Reshaping an antibody against a PIN family toxin

The starting design is an antibody Fv modelled against a putative PIN family toxin from a Betaproteobacteria bacterium.

Target: MRVVVDTNVMVSSFFGGPPRAVIDCWRRGEFTLCVSRPLVDEYVEVLQRLGVRKDLVRELLELWAAGYHVVFADATRPLRVVPADSDDNMLFECAVALKAKTIVTGDRAVRRVQRYMDIDVVTPTEFLKIHAK

Starting design: VH: EVKLVESGGGLVKPGGSLKLSCAASGFTFSKYSMSWIRQTPEKRLEWVATIYVESGAIYYPDSVKGRFTISKDNARNTLYLQMSSLRSGDTALYYCTRQDDFDLPLDVWGQGTTVTVSS VL: DVLMTQTPLSLPVSLGDQASISCRSSQSLEEGDGDIYLEWYLQKPGQSPKLLIYKVSDRASGVPDRFSGSGSGTDFTLKISRVEAEDLGVYYCFQHDITTRTFGSGTKLEIK

Structure prediction before any mutation:
């Protein structure tokens, strides 16, 4: 299953809660993380701004560079799923480019979309309920 | 039993320094994030500092940033607050608090230690 | 910075009455993960604050079901369906995210 993770969820995973549980699923290989260049750039920028230990950020980047349960979009096409915010649209642009089934986010404007084409938009808590075994 | 005990409070002049300690027992101290909360004479509760266990990140409000330093000594099960450049507005009862994850509440509080900044 | 405004500052009640305490934030408390981290603490005289409610509406262990929390966006409410003598003290709302934490000014619940 291919999944796009919003920056806020990715960075919150280093502080605990449902975001951590989602990323733990990825670390165990339970889904494939979908990323694009803009999304990775935002992840790194925000992780550094929040003061997350440099060795933890480096370990994450090393896993991605090694292709560990990750796929990269070489190019995306502009979309206007969320009219007021181009940064929110990059989640859908990445998901469409890589045929992801799910976007995990807590952003209310993105969640209001609920589903775009065949892509479901869910919170970390909703994602975990779907994948609880 | 889970317990936090603060110490090191006292009377100090403006511009002075003081180091508070919080002794923890009854839980695995190294696995928890910790905070300092203070209660002013007017009974307002104010956040002072947080140290996160996993990310290693430390945060302060602007009112104390650059003057206060939070630290954890996992070998001694002790949380510290080093205070410098103290002002009369820093007069308060200082609580040590425990938090599991960023999304969870302050579930354990100590009894507090009083800091009085007075000429 | 997020400001938390509590009303009323003092709430006199008779035992058995319903009590309602309001907490308003200066900006939405929606987090990037979809949850709201808003809590209610009770401080009885001479004691440290004690957790009552977290995540807006979840009761802490051992808290009676006469306490309920609700709200969204910027407006939050703590209700006590039937006030008992052990409920007296000062109630604080509290918001937190990864980087910031703010308490409300407090509401003193007292008997008429």
């Amino acid at each position: 299953m291919r999944v796009v993770v919003d920056t806020n969820v990715m960075v919150s995973s280093f502080f605990g809660g449902p975001p951590r549980a989602v990323i733990d699923c990825w670390r165990r290989g339970e889904f494939t993380l979908c990323v694009s260049r803009p999304l990775v750039d935002e992840y790194v920028e925000v992780l550094q701004r929040l003061g997350v230990r440099k060795d933890l950020v480096r370990e994450l980047l090393e896993l991605w560079a090694a292709g560990y349960h990750v796929v990269f979009a070489d190019a995306t096409r502009p979309l206007r799923v969320v009219p007021a915010d181009s940064d929110d649209n990059m989640l859908f642009e990445c998901a469409v480019a890589l045929k992801a089934k799910t976007i995990v986010t807590g952003d209310r404007a993105v969640r209001r979309v609920q589903r775009y084409m065949d892509i479901d938009v869910v919170t970390p808590t909703e994602f975990l309920k779907i994948h609880a075994k | 039993e889970v317990k936090l005990v603060e110490s090191g409070g006292g009377l100090v002049k403006p511009g002075g320094s003081l180091k508070l300690s919080c002794a923890a027992s009854g839980f695995t101290f190294s696995k928890y994030s910790m905070s300092w909360i203070r209660q002013t004479p007017e009974k307002r509760l104010e956040w002072v500092a947080t140290i996160y266990v996993e990310s290693g990140a430390i945060y302060y409000p602007d009112s104390v940033k650059g003057r206060f330093t939070i630290s954890k000594d996992n070998a001694r099960n002790t949380l510290y607050l080093q205070m410098s450049s103290l002002r009369s507005g820093d007069t308060a009862l200082y609580y040590c608090t425990r938090q599991d994850d960023f999304d969870l509440p302050l579930d354990v509080w100590g009894q507090g230690t009083t800091v009085t900044v007075s000429s | 910075d997020v400001l938390m405004t509590q009303t009323p500052l003092s709430l006199p009640v008779s035992l058995g009455d319903q009590a309602s305490i309001s907490c308003r934030s200066s900006q939405s408390l929606e987090e990037g993960d979809g949850d709201i981290y808003l809590e209610w603490y009770l401080q009885k005289p001479g004691q440290s604050p004690k957790l009552l409610i977290y995540k807006v509406s979840d009761r802490a262990s051992g808290v009676p079901d006469r306490f309920s929390g609700s709200g969204s966006g910027t407006d939050f409410t703590l209700k006590i369906s039937r006030v008992e003598a052990e409920d007296l003290g000062v109630y604080y709302c509290f918001q937190h995210d990864i980087t910031t934490r703010t308490f409300g000014s407090g509401t003193k619940l007292e008997i008429k």

Binder residues carry H: or L: for the heavy or light chain, numbered sequentially along each, while target residues have no prefix. The antibody gathers around F15, which meets H:Y52, H:S55, H:A57, H:F102 and L:I98. Nearby, H:E54 and H:D101 form salt bridges with R20.

All structures and binding effects here are computed and would need confirming by experiment. Each trial is compared with the baseline, the best design so far.

What does H:Y52→S/H:S55→N do? Both original residues touch F15, and the serine also meets V52 and makes a backbone hydrogen bond with R53.

Prediction: Binding is greatly reduced, and the antibody cannot be placed reliably. Losing a ring beside F15 could be responsible, as could crowding at H:55.

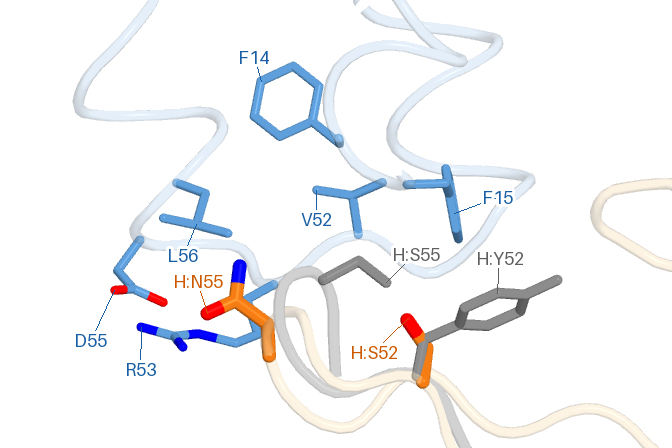
H:Y52→S/H:S55→N overlaid on the earlier pose near F15, V52 and R53, with old side chains gray, new ones orange and target residues blue. Each close-up shows one of several predicted models, with close polar atoms joined by dashes; the description keeps to bonds found in a majority of the models.

How does H:S55→A/H:F102→Y/L:G32→R fare? The serine sits against F15 and V52, the phenylalanine against S12, F15 and G16, and the glycine grazes N8, G106 and D107.

Prediction: Binding is essentially unchanged, so the baseline stays. Alanine keeps the R53 backbone bond and trades V52 for F14, tyrosine adds P19, and arginine remains peripheral. The heavy-chain swaps probably preserve enough of the original shapes.

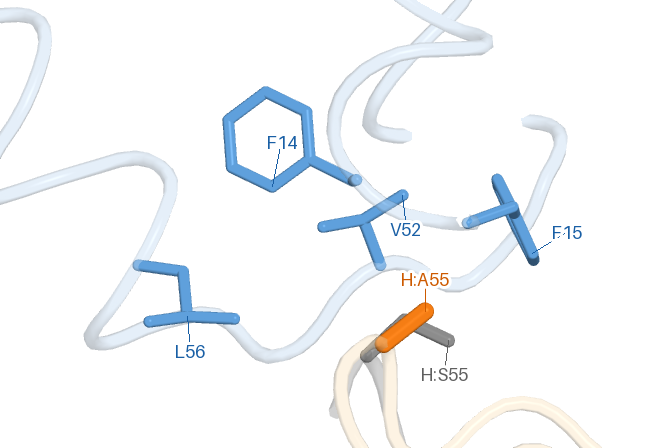
H:S55→A beside F14, F15 and V52.

What about H:S55→D/L:G32→A? These replace the serine beside F15 and V52 and the flexible glycine near N8.

Prediction: The pair is expected to hurt badly, leaving no dependable pose. Aspartate may be costly to bury among hydrophobic side chains, though the glycine swap could contribute.

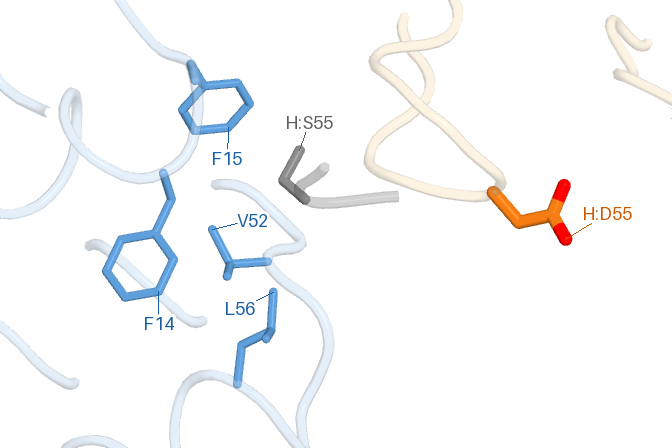
H:S55→D overlaid on the earlier pose near F14, F15 and V52.

What follows from H:A57→L/H:Y59→W/H:F102→L? The alanine and phenylalanine both contact F15, while the tyrosine hydrogen-bonds to the L50 backbone.

Prediction: This set is very harmful, and the binding position becomes uncertain. Added bulk and a lost ring may spoil the fit around F15.

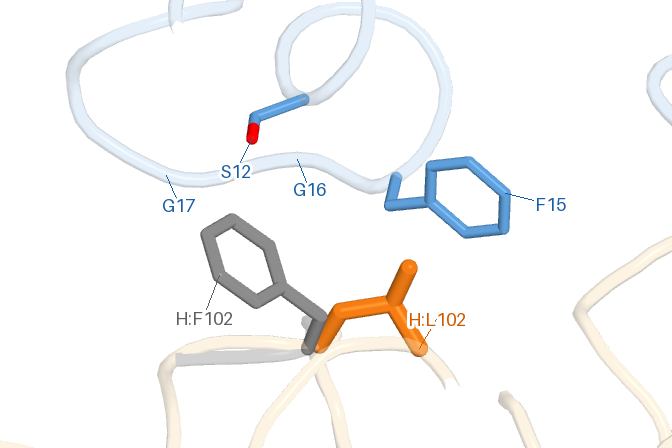
H:F102→L overlaid on the earlier pose near S12, F15 and G16.

How does H:Y59→L/L:E30→P compare? The tyrosine bonds to the L50 backbone, and the glutamate only brushes R108.

Prediction: Binding is improved, and both swaps enter the baseline. Neither new residue holds a steady target contact, and H:D101 loses its bond to G17, so the contacts do not explain the gain. Proline might stiffen its loop usefully. In this baseline, H:F102 lies against G17, P18 and L128.

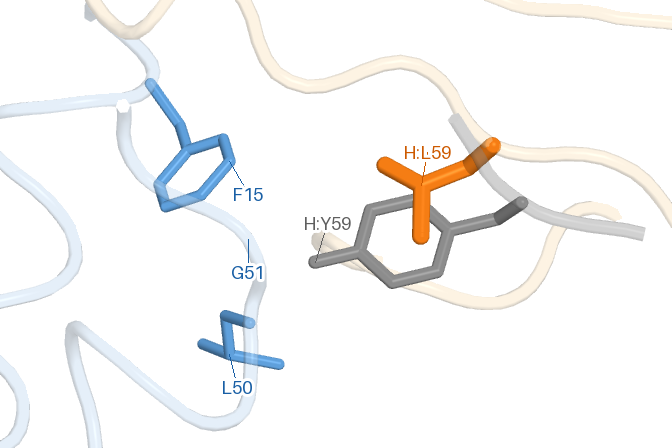
H:Y59→L near F15, L50 and G51.

What happens with H:L104→D/L:G32→R? The leucine covers G16 and G17, while the glycine skims N8, G106 and D107.

Prediction: Binding is reduced. Aspartate loses the leucine's contacts and arginine stays marginal, although L:E31 gains a salt bridge to R111 and L:D33 bonds to T123 and T125. Since the arginine appeared in a harmless combination earlier, uncovering the target's glycines is the likelier cost.

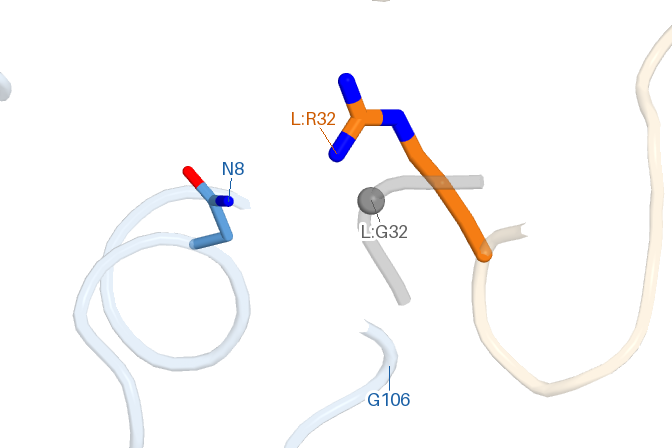
L:G32→R near N8 and G106.

What is the effect of L:D33→L/L:D35→M? The first aspartate rests on P19, and the second lightly contacts P18 and T125.

Prediction: These swaps are expected to hurt. Leucine reaches N8, V9 and S12 as well as P19, methionine stays peripheral, and L:G32 gains a backbone bond with G106. The extra contact may not repay removing two negative charges near an arginine-rich surface.

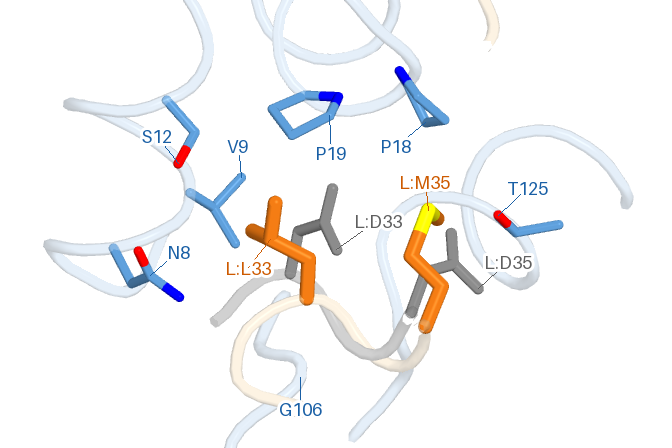
L:D33→L/L:D35→M among N8, V9, S12, P18, P19 and T125.

Where does H:S55→E/H:A57→H/H:F102→W lead? The serine now hydrogen-bonds with the F14 and R53 backbones, the alanine touches F15, and the phenylalanine meets G17, P18 and L128.

Prediction: Binding is sharply reduced, with no trustworthy arrangement of the complex. Every side chain grows, so crowding is plausible.

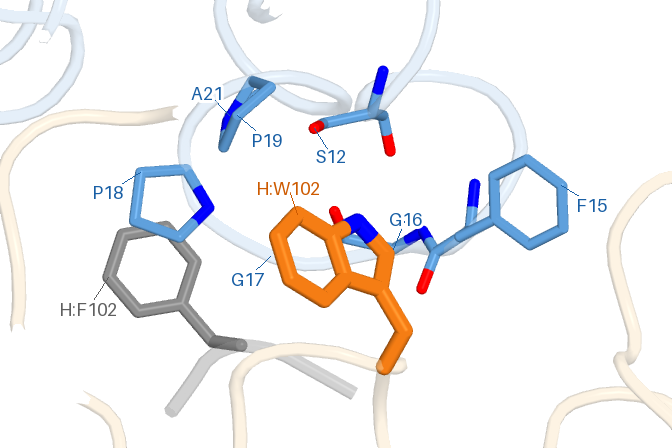
H:F102→W overlaid on the earlier pose near G17, P18 and P19.

And H:Y52→L/L:G32→Q? The tyrosine leans on F15, while the glycine hardly reaches N8, G106 and D107.

Prediction: The combination is very harmful and leaves the pose unresolved. Leucine may be a poor substitute for a flat ring against F15, though glutamine's part is unknown.

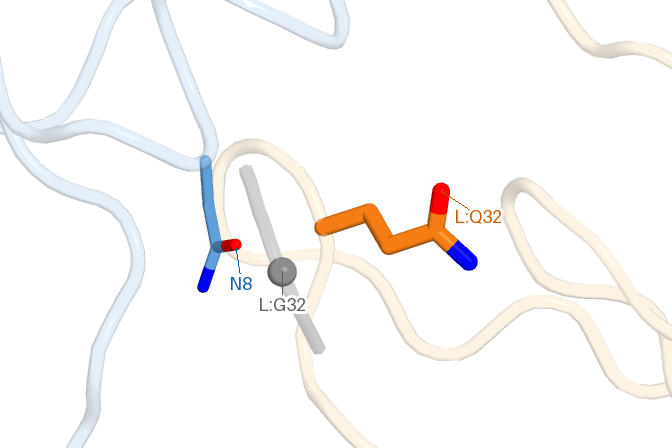
L:G32→Q near N8.

What comes of H:Y52→F/H:A57→L/L:D33→W? The heavy-chain residues flank F15, and the aspartate touches P19.

Prediction: A large loss is expected, with no reliable placement. H:52 keeps its ring, so its missing hydroxyl or the bulk added at the other positions may be the problem.

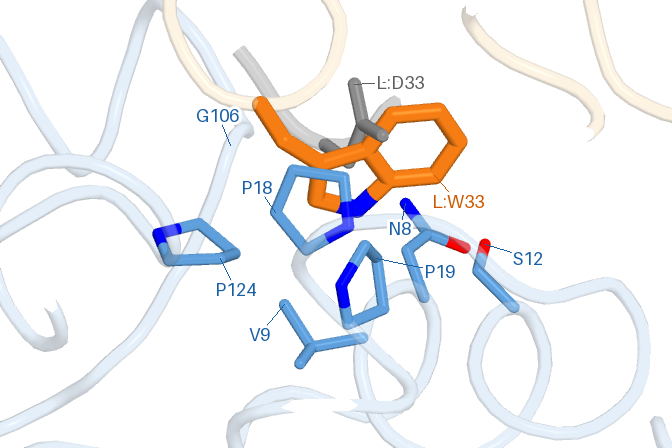
L:D33→W near N8, V9, S12 and P19.

How about L:D33→H/L:D35→N? These aspartates sit against P19 and at the fringe of P18 and T125, respectively.

Prediction: Binding is greatly reduced. Histidine contacts V9, S12, P19 and P124 and hydrogen-bonds to S12, while asparagine just reaches T125. Polar replacements also falling short suggests that the negative charge matters at one or both positions.

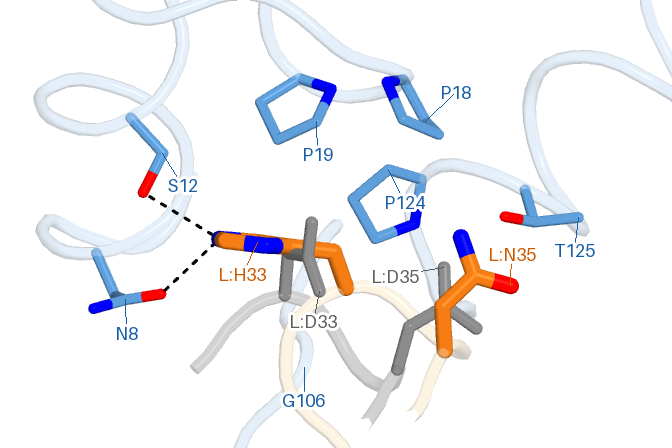
L:D33→H/L:D35→N near S12, P19, P124 and T125.

What does H:G56→R/L:D33→T/L:I98→T bring? The glycine brushes R53, the aspartate meets P19, and the isoleucine lies against F15 and L50.

Prediction: These swaps are expected to hurt severely, and no convincing pose emerges. Arginine could repel R53, while the threonines remove a charge and some hydrophobic cover.

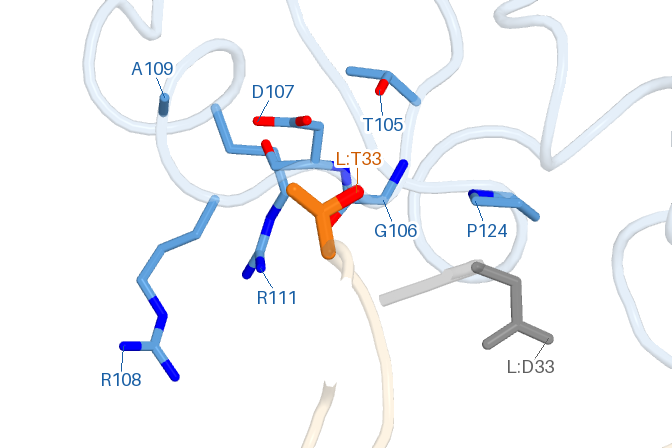
L:D33→T overlaid on the earlier pose near G106, R108, R111 and P124.

How does H:S55→G/H:F102→I/L:E31→D play out? The serine nestles against F14, F15 and V52, the phenylalanine covers G17, P18 and L128, and the glutamate forms a salt bridge with R108.

Prediction: Binding is much reduced, and the model cannot settle on a placement. A looser backbone, a missing ring or a shorter reach to R108 could each contribute.

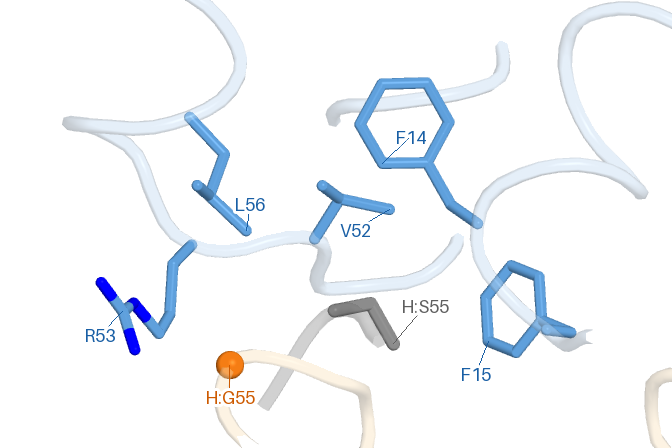
H:S55→G overlaid on the earlier pose near F14, F15, V52 and R53.

What results from H:F102→Y/H:P105→K? The phenylalanine contacts G17, P18 and L128, while the proline has no lasting target partner.

Prediction: The pair is helpful and joins the baseline. Tyrosine keeps the same neighbours, lysine makes no steady contact, and L:E31 gains a salt bridge with R111. A subtle adjustment of the loops may explain the gain, but neither swap can be credited alone.

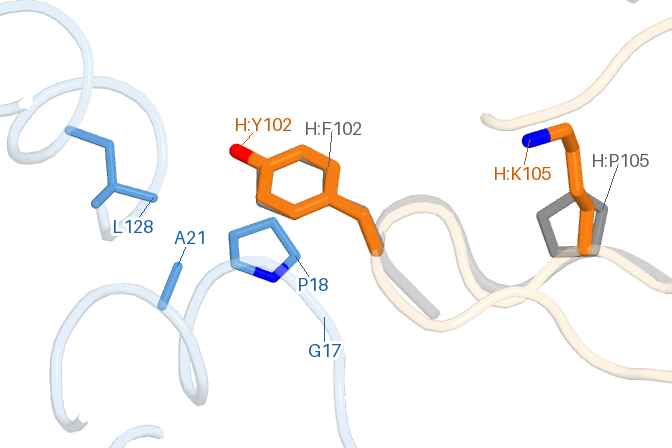
H:F102→Y/H:P105→K near G17, P18 and L128.

What happens with H:E54→Y/H:S55→A/H:L59→Y? The glutamate pairs with R20, the serine touches F14, F15 and V52, and the leucine grazes L50.

Prediction: Binding is improved, and these swaps are kept. H:Y54 lies against F14, alanine retains the backbone bonds with F14 and R53, and the restored H:Y59 bonds to the L50 backbone. H:D101 picks up the R20 salt bridge, while L:I98 loses touch with L50. Covering F14 while keeping R20 paired is a plausible explanation.

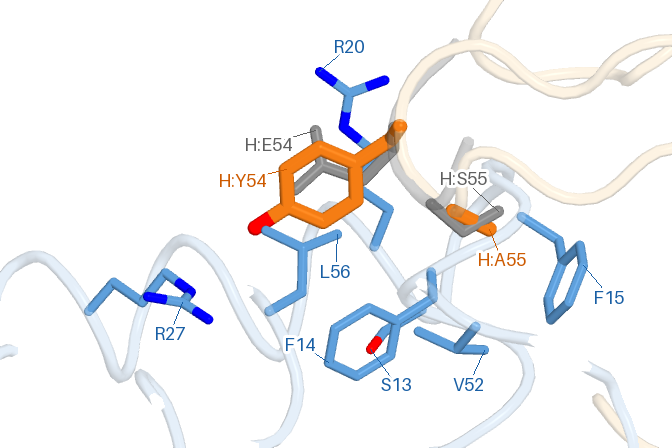
H:E54→Y/H:S55→A near F14, F15, R20 and V52.

That design is the overall best, with a confidently modelled interface and predicted binding far better than at the start. It carries H:E54→Y/H:S55→A/H:F102→Y/H:P105→K/L:E30→P.

Final design: VH: EVKLVESGGGLVKPGGSLKLSCAASGFTFSKYSMSWIRQTPEKRLEWVATIYVYAGAIYYPDSVKGRFTISKDNARNTLYLQMSSLRSGDTALYYCTRQDDYDLKLDVWGQGTTVTVSS VL: DVLMTQTPLSLPVSLGDQASISCRSSQSLPEGDGDIYLEWYLQKPGQSPKLLIYKVSDRASGVPDRFSGSGSGTDFTLKISRVEAEDLGVYYCFQHDITTRTFGSGTKLEIK

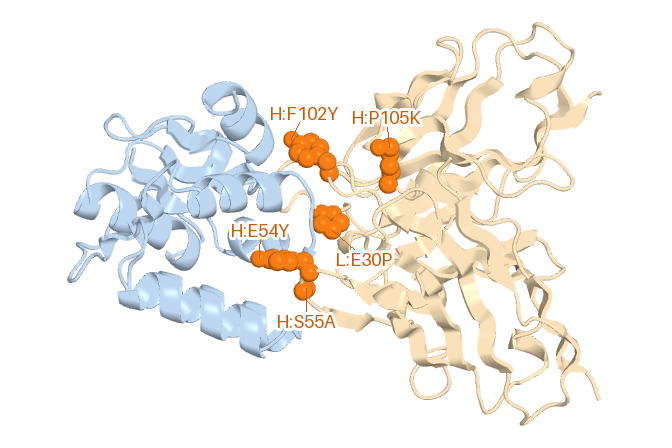
The final complex, with the target pale blue, the binder pale orange and side chains that differ from the start as orange spheres.

Because swaps always came in groups, each position's preference is an inference. The predictions favor a snug enclosure of F14 and F15, with tyrosines at H:52 and H:54, serine or alanine at H:55, a small H:57 and a hydrophobic L:I98. H:Y59 adds a bond to the L50 backbone, though a design also fares well without it. The stretch from G16 to P18 suits leucine at H:104 and phenylalanine or tyrosine at H:102.

Around this core, the predictions favor acidic residues: H:D101 for R20, L:E31 for R108 and R111, and the aspartates at L:33 and L:35. They argue against replacing H:Y52, adding bulk or charge at H:55, enlarging H:57, or giving up those light-chain charges for extra contact.